# Editing a nanobody against a Cetobacterium nucleotidyltransferase domain-containing protein

Target sequence: MLTREELLKSLKDNKEKLEMLGAFKIGIFGSYAKGTATEDSDIDILLELNPEGDIYGNYCNVKYFLEELYNKKVDLLTTSHFRRNYKTELAKKHNEIIQKKIMASVIYI

Starting nanobody, numbered sequentially like the target: QVQLVESGGGLVQAEGSLRLSCLVSGDILDFLRVGWYRQAPGKQREFVARILSFGFIDYADSVRGRFTISKDNSKKTLYLQMGSLQPEDTAVYYCRLKLFDSYWGQGTQVTVSS

All structures and binding changes here are computed predictions, not measurements.

## 1. What does L29I do in CDR1?

Prediction: L29I leaves binding about the same. Isoleucine reaches target A91, where leucine has no steady contact, but this brings no clear benefit. The parent sequence, meaning the best design so far, stays.

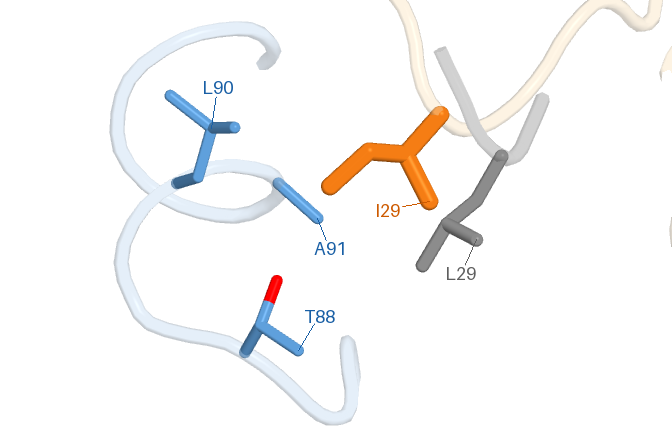
L29I near target T88, L90 and A91, with the old side chain gray, the new one orange and target residues blue, and the old binder overlaid on the new pose. Dashes in these pictures mark polar contacts in a single prediction; the text goes by what most predictions agree on, which may be fewer bonds.

## 2. How does D101E affect CDR3?

Prediction: With D101E, expected affinity holds steady. Aspartate only grazes target K101, and the longer glutamate finds no lasting partner, so little seems at stake. The edit is dropped.

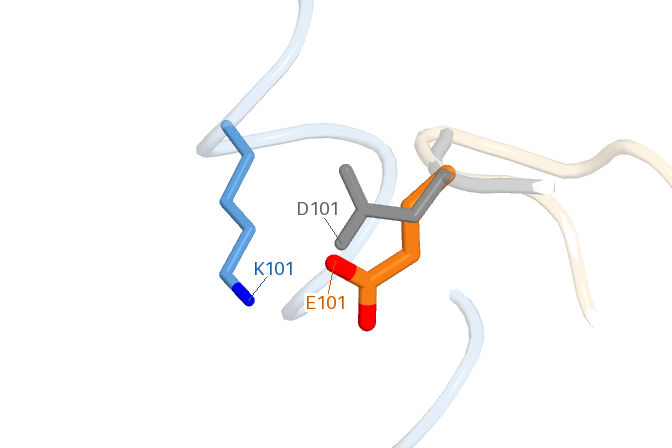
D101E beside target K101.

## 3. What happens with R96H?

Prediction: R96H is predicted to diminish binding and is rejected. The CDR3 arginine forms a salt bridge with target D42, which the shorter, mostly neutral histidine probably cannot replace. The mutant's placement is uncertain.

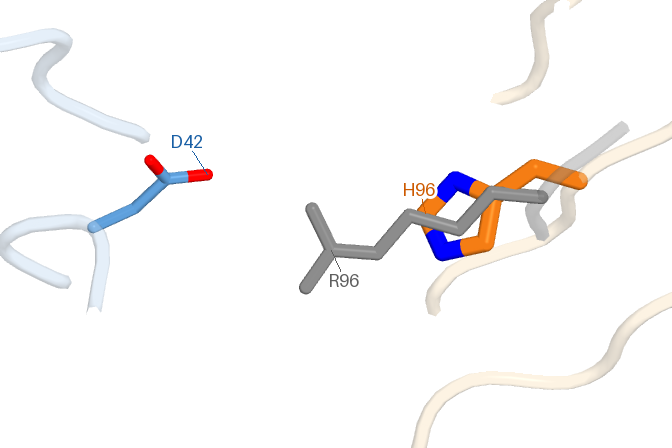
R96H beside target D42.

## 4. What about D27E?

Prediction: D27E makes little difference to predicted affinity. The CDR1 aspartate rests against target T88, while glutamate only brushes T88 and A91. Binder F56 and K98 gain contacts elsewhere, but the parent sequence stands.

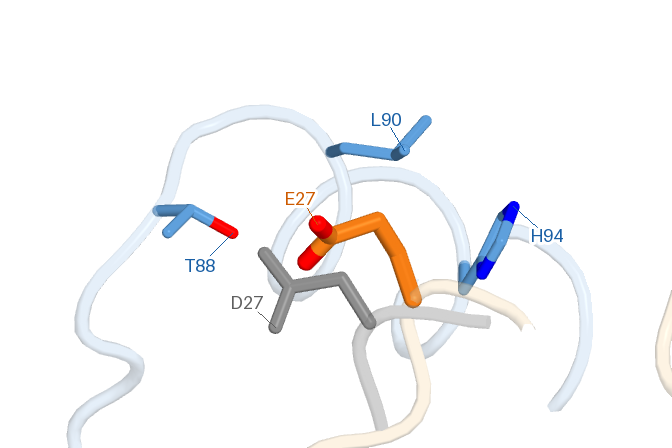
D27E near target T88, L90 and H94.

## 5. How does R33K compare?

Prediction: The R33K mutant is predicted to bind more weakly and is discarded. Arginine in CDR1 bridges target D44 and D75. Lysine keeps the charge, yet the complex cannot be modelled reliably, suggesting that arginine's reach and broad tip matter too.

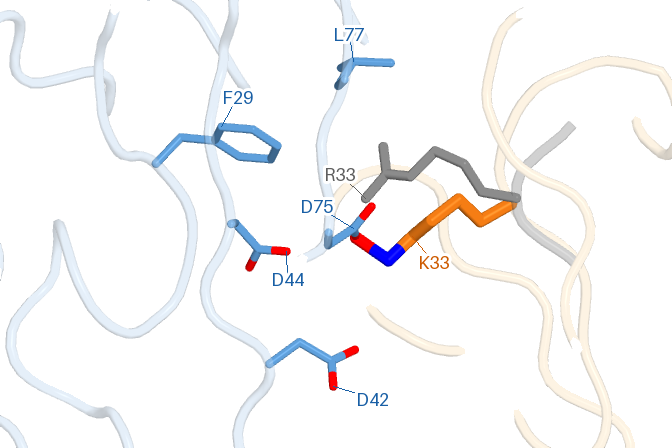
R33K among target F29, D42, D44, D75 and L77.

## 6. What does R50Y do in CDR2?

Prediction: Predicted affinity decreases with R50Y, which is set aside. Although close to the target's positive K63, arginine pairs with E67, leans on K73 and hydrogen-bonds to the V74 backbone. Tyrosine cannot supply that salt bridge, a plausible cost, though its own position is unclear.

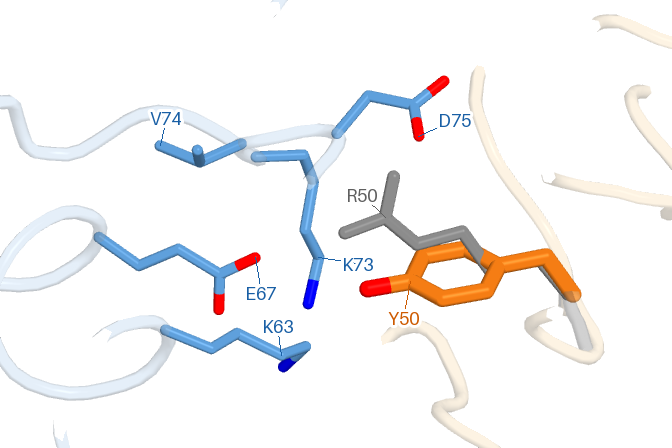
R50Y, overlaid on the earlier pose, near target K63, E67, K73, V74 and D75.

## 7. How does D30F+R50H fare?

Prediction: D30F+R50H is predicted to weaken binding and is not kept. It removes the charges that pair binder D30 with target R84 and binder R50 with target E67. No dependable complex emerges, and either edit could be responsible.

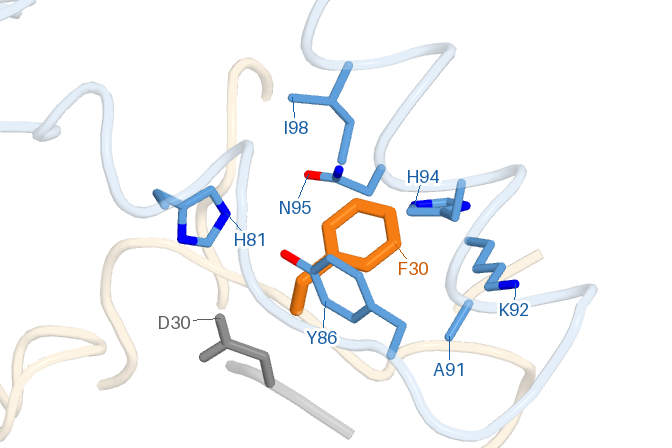
D30F, overlaid on the earlier pose, near target H81, Y86, H94 and N95.

## 8. What follows from F54L?

Prediction: Predicted affinity increases with F54L, and the mutant becomes the parent sequence. In CDR2, leucine keeps phenylalanine's contacts with target Y56, Y59 and T78 but gives up I55, while binder L29 now meets target A91. A smaller hydrophobic group may fit more comfortably, though the contacts alone do not explain the gain.

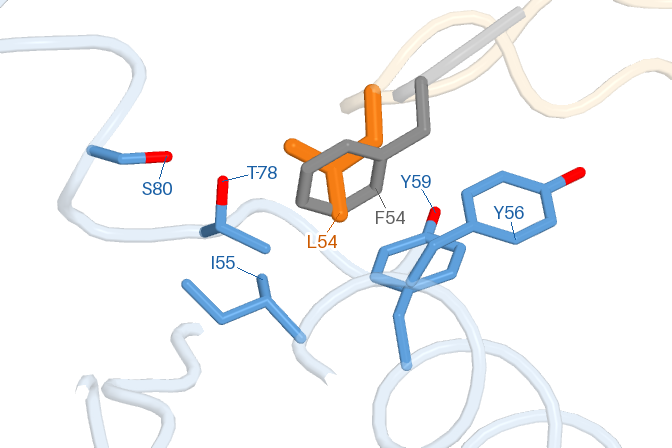
F54L near target I55, Y56, Y59, T78 and S80.

## 9. What does F56T+K98F change?

Prediction: F56T+K98F is predicted to bind much more weakly and is dropped. Binder F56 lies along a target helix at Y56, Y59, C60, K63 and Y64, while binder K98 pairs with target D42, D44 and D75. Losing either the ring or the charge could account for this, and the mutant's placement is unreliable.

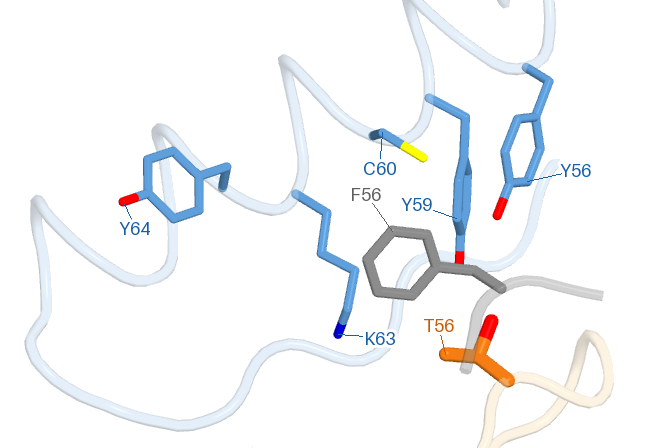
F56T against target Y56, Y59, C60, K63 and Y64.

## 10. How does R33F+R50Q compare?

Prediction: Predicted affinity decreases sharply for R33F+R50Q, so the parent sequence stays. Neutral side chains replace the arginines that bridge to target D44, D75 and E67. Those lost pairings are a likely cause, but the modelled complex is doubtful and the edits cannot be separated.

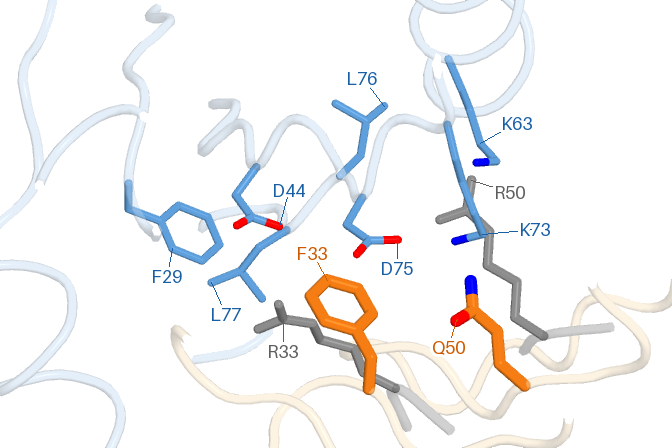
R33F+R50Q near target D44, K63, K73 and D75.

## 11. What happens in CDR1 with D30T+L32E?

Prediction: D30T+L32E is predicted to bind about as well as the parent sequence, which stays. Binder position 30 loses its hydrogen bond to target H81 and salt bridge to R84, only skimming Y86. Binder position 32 trades packing against target H81 and R84 for an R84 salt bridge, perhaps compensating.

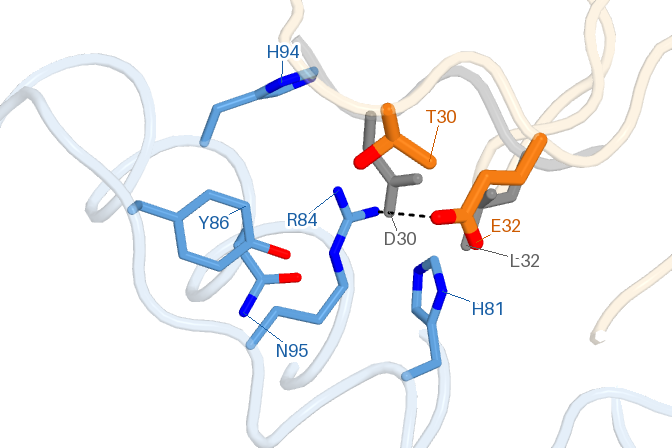
D30T+L32E near target H81, R84 and Y86.

## 12. What about F56Y+F100Y?

Prediction: Modelled binding is essentially unchanged by F56Y+F100Y, which is not adopted. The tyrosine at binder position 56 keeps its helix contacts and adds a hydrogen bond to target Y64. The one in CDR3 holds target K101 and I102 but loses S105. Together, the added hydroxyls seem merely tolerated.

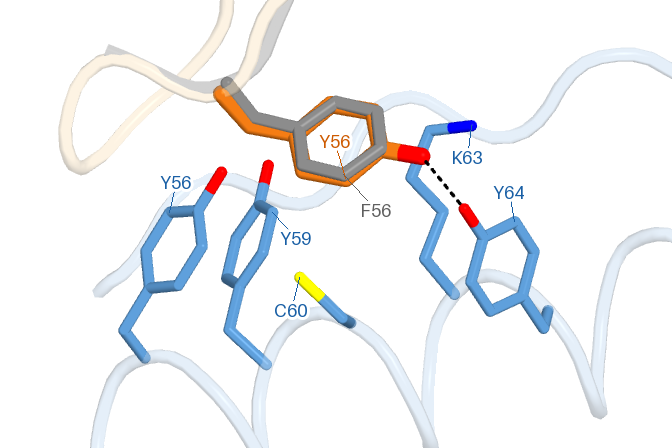
F56Y against target Y56, Y59, C60, K63 and Y64.

## 13. How does L29Y affect CDR1?

Prediction: L29Y is predicted to boost binding and joins F54L in the parent sequence. Leucine touches only target A91, whereas tyrosine spans L90, A91 and H94, although binder D27 loses target L90. The ring probably covers helix surface that leucine and isoleucine cannot.

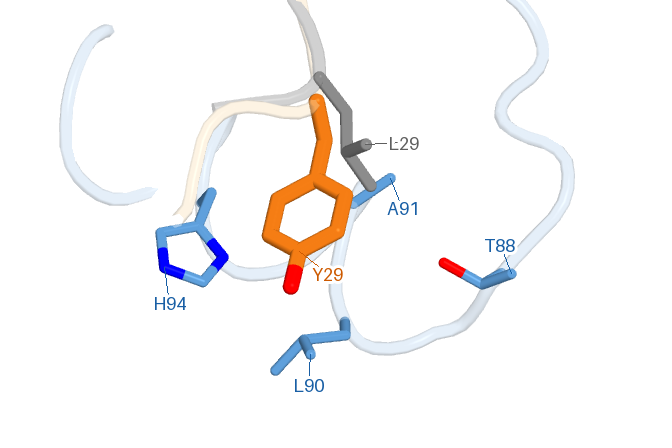
L29Y near target T88, L90, A91 and H94.

## 14. What does I28D+L52M do?

Prediction: The I28D+L52M mutant is predicted to bind far more tightly, and both edits are carried forward. Where isoleucine has no steady partner, binder D28 meets target A91 and makes a backbone hydrogen bond to N95. In CDR2, the longer, flexible methionine keeps leucine's contact with target K63 and adds Y59 and D75.

CDR1 also appears to resettle. Binder Y29 exchanges target L90 and A91 for I98, binder D27 reaches target H94, and binder D30 leaves target H81 and gains Y86. Neither edit can be credited alone.

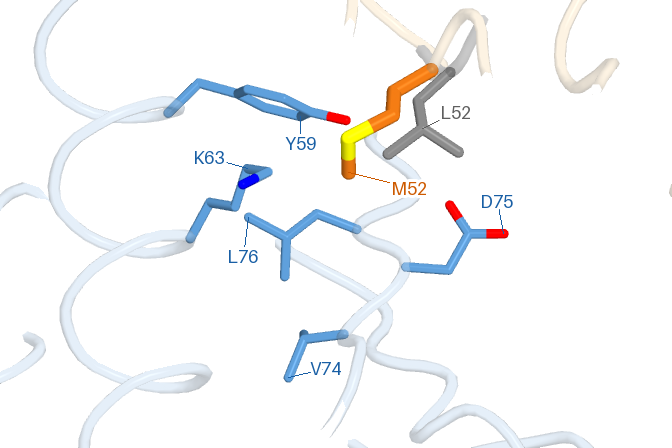
L52M among target Y59, K63, V74, D75 and L76.

## 15. How does R96F fare?

Prediction: R96F lowers predicted affinity and is rejected. Phenylalanine finds no stable partner in place of target D42. Salt bridges from binder R33 to target D44 and binder K98 to target D42 also vanish, despite new contacts for binder S53. As with histidine, the missing charge seems to matter.

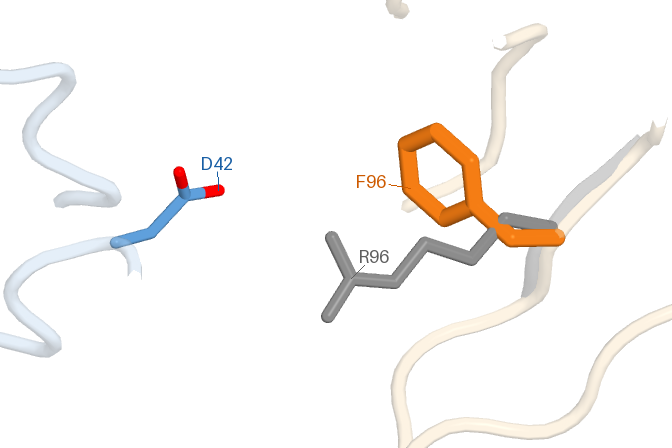
R96F beside target D42.

## 16. What follows from D58S in CDR2?

Prediction: With D58S, predicted affinity decreases steeply, and the parent sequence remains. Aspartate bridges target K63 and K73, whereas serine engages nothing consistently. Those pairings apparently outweigh both any repulsion from target E67 and the mutant's new bridge between binder R50 and target D42.

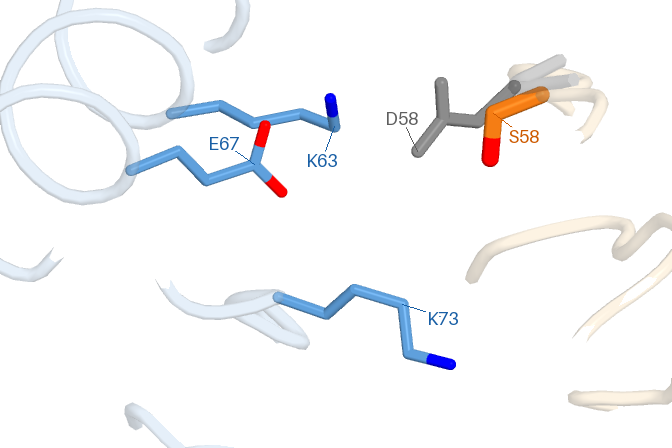
D58S near target K63, E67 and K73.

## 17. What does K98M do in CDR3?

Prediction: K98M is predicted to diminish binding greatly and is discarded. Methionine resembles lysine in shape but lacks the charge that pairs with target D42, D44 and D75. The mutant cannot be placed reliably, but this single edit suggests that the charge is crucial.

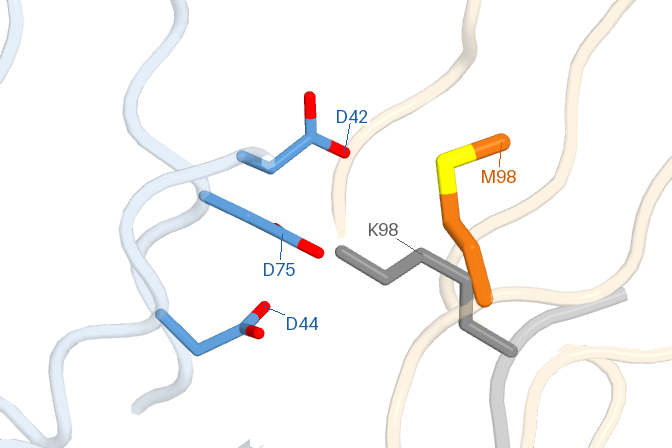
K98M, overlaid on the earlier pose, near target D42, D44 and D75.

## 18. How does Y29D+D30K compare?

Prediction: Y29D+D30K is predicted to bind far more weakly and is not kept. Binder position 29 leaves target H94 and I98 for Y86. Binder D30 pairs with target R83 and hydrogen-bonds to Y86 and N95, but lysine merely brushes H94. Binder D28 also loses its bond to target N95. Lost ring packing and reversed charge may both contribute.

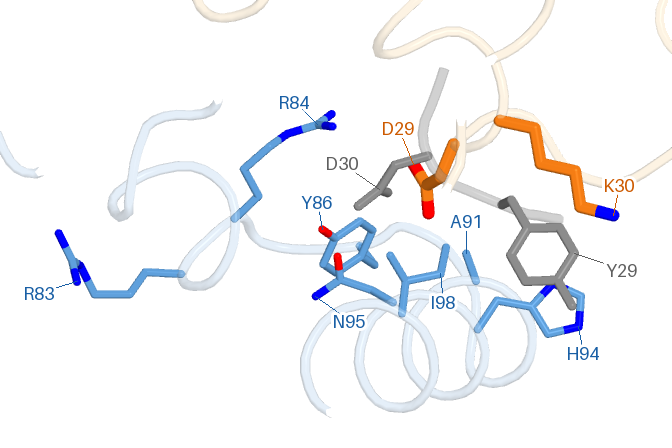
Y29D+D30K near target R83, Y86, H94, N95 and I98.

## 19. What happens with R50L+F100M?

Prediction: R50L+F100M greatly reduces predicted affinity and is dropped. Leucine cannot reproduce arginine's bonds to target E67 and V74, and methionine replaces a ring nestled among target K34, I98, K101, I102 and S105. The resulting complex is too uncertain to show which matters more.

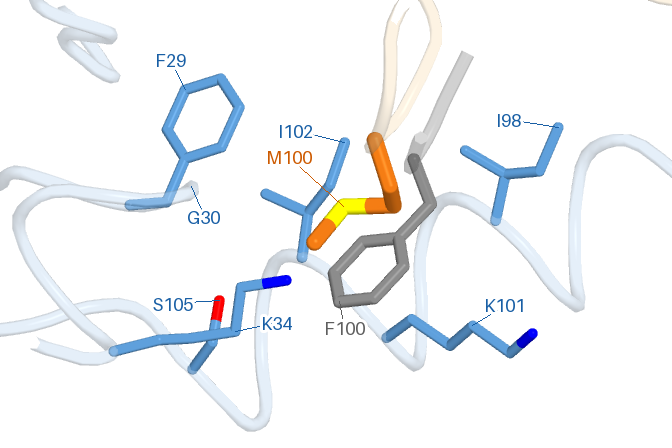
F100M near target K34, I98, K101, I102 and S105.

## The resulting design

The best design carries I28D+L29Y+L52M+F54L. Its interface is modelled with confidence, and it is predicted to bind far more tightly than the starting nanobody.

Final sequence: QVQLVESGGGLVQAEGSLRLSCLVSGDDYDFLRVGWYRQAPGKQREFVARIMSLGFIDYADSVRGRFTISKDNSKKTLYLQMGSLQPEDTAVYYCRLKLFDSYWGQGTQVTVSS

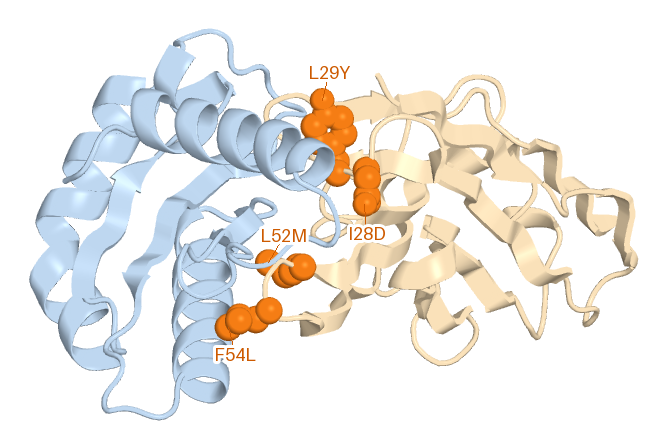
The final complex, with the target pale blue, the binder pale orange and side chains that differ from the start as orange spheres.

## What this target wants

The predictions favor matched charges at the core. Binder R33, R96 and K98 serve the target's acidic D42, D44 and D75, with arginine preferred over lysine at 33. Binder R50 pairs with target E67, and binder D58 with target K63 and K73.

Around this core, they favor hydrophobic packing: leucine at binder position 54 against target Y56 and Y59, and tyrosine at 29 against target H94 and I98. Binder D28 and M52 are favored as a pair. Aromatic rings at binder positions 56 and 100 look worth keeping, as does an acid at 30 or 32 near the target's arginines, though that evidence comes from combined edits.

The predictions argue against neutralizing the core charges, or removing the ring at 29 while making 30 positive. Lengthening binder D27 or D101 to glutamate offers no clear gain.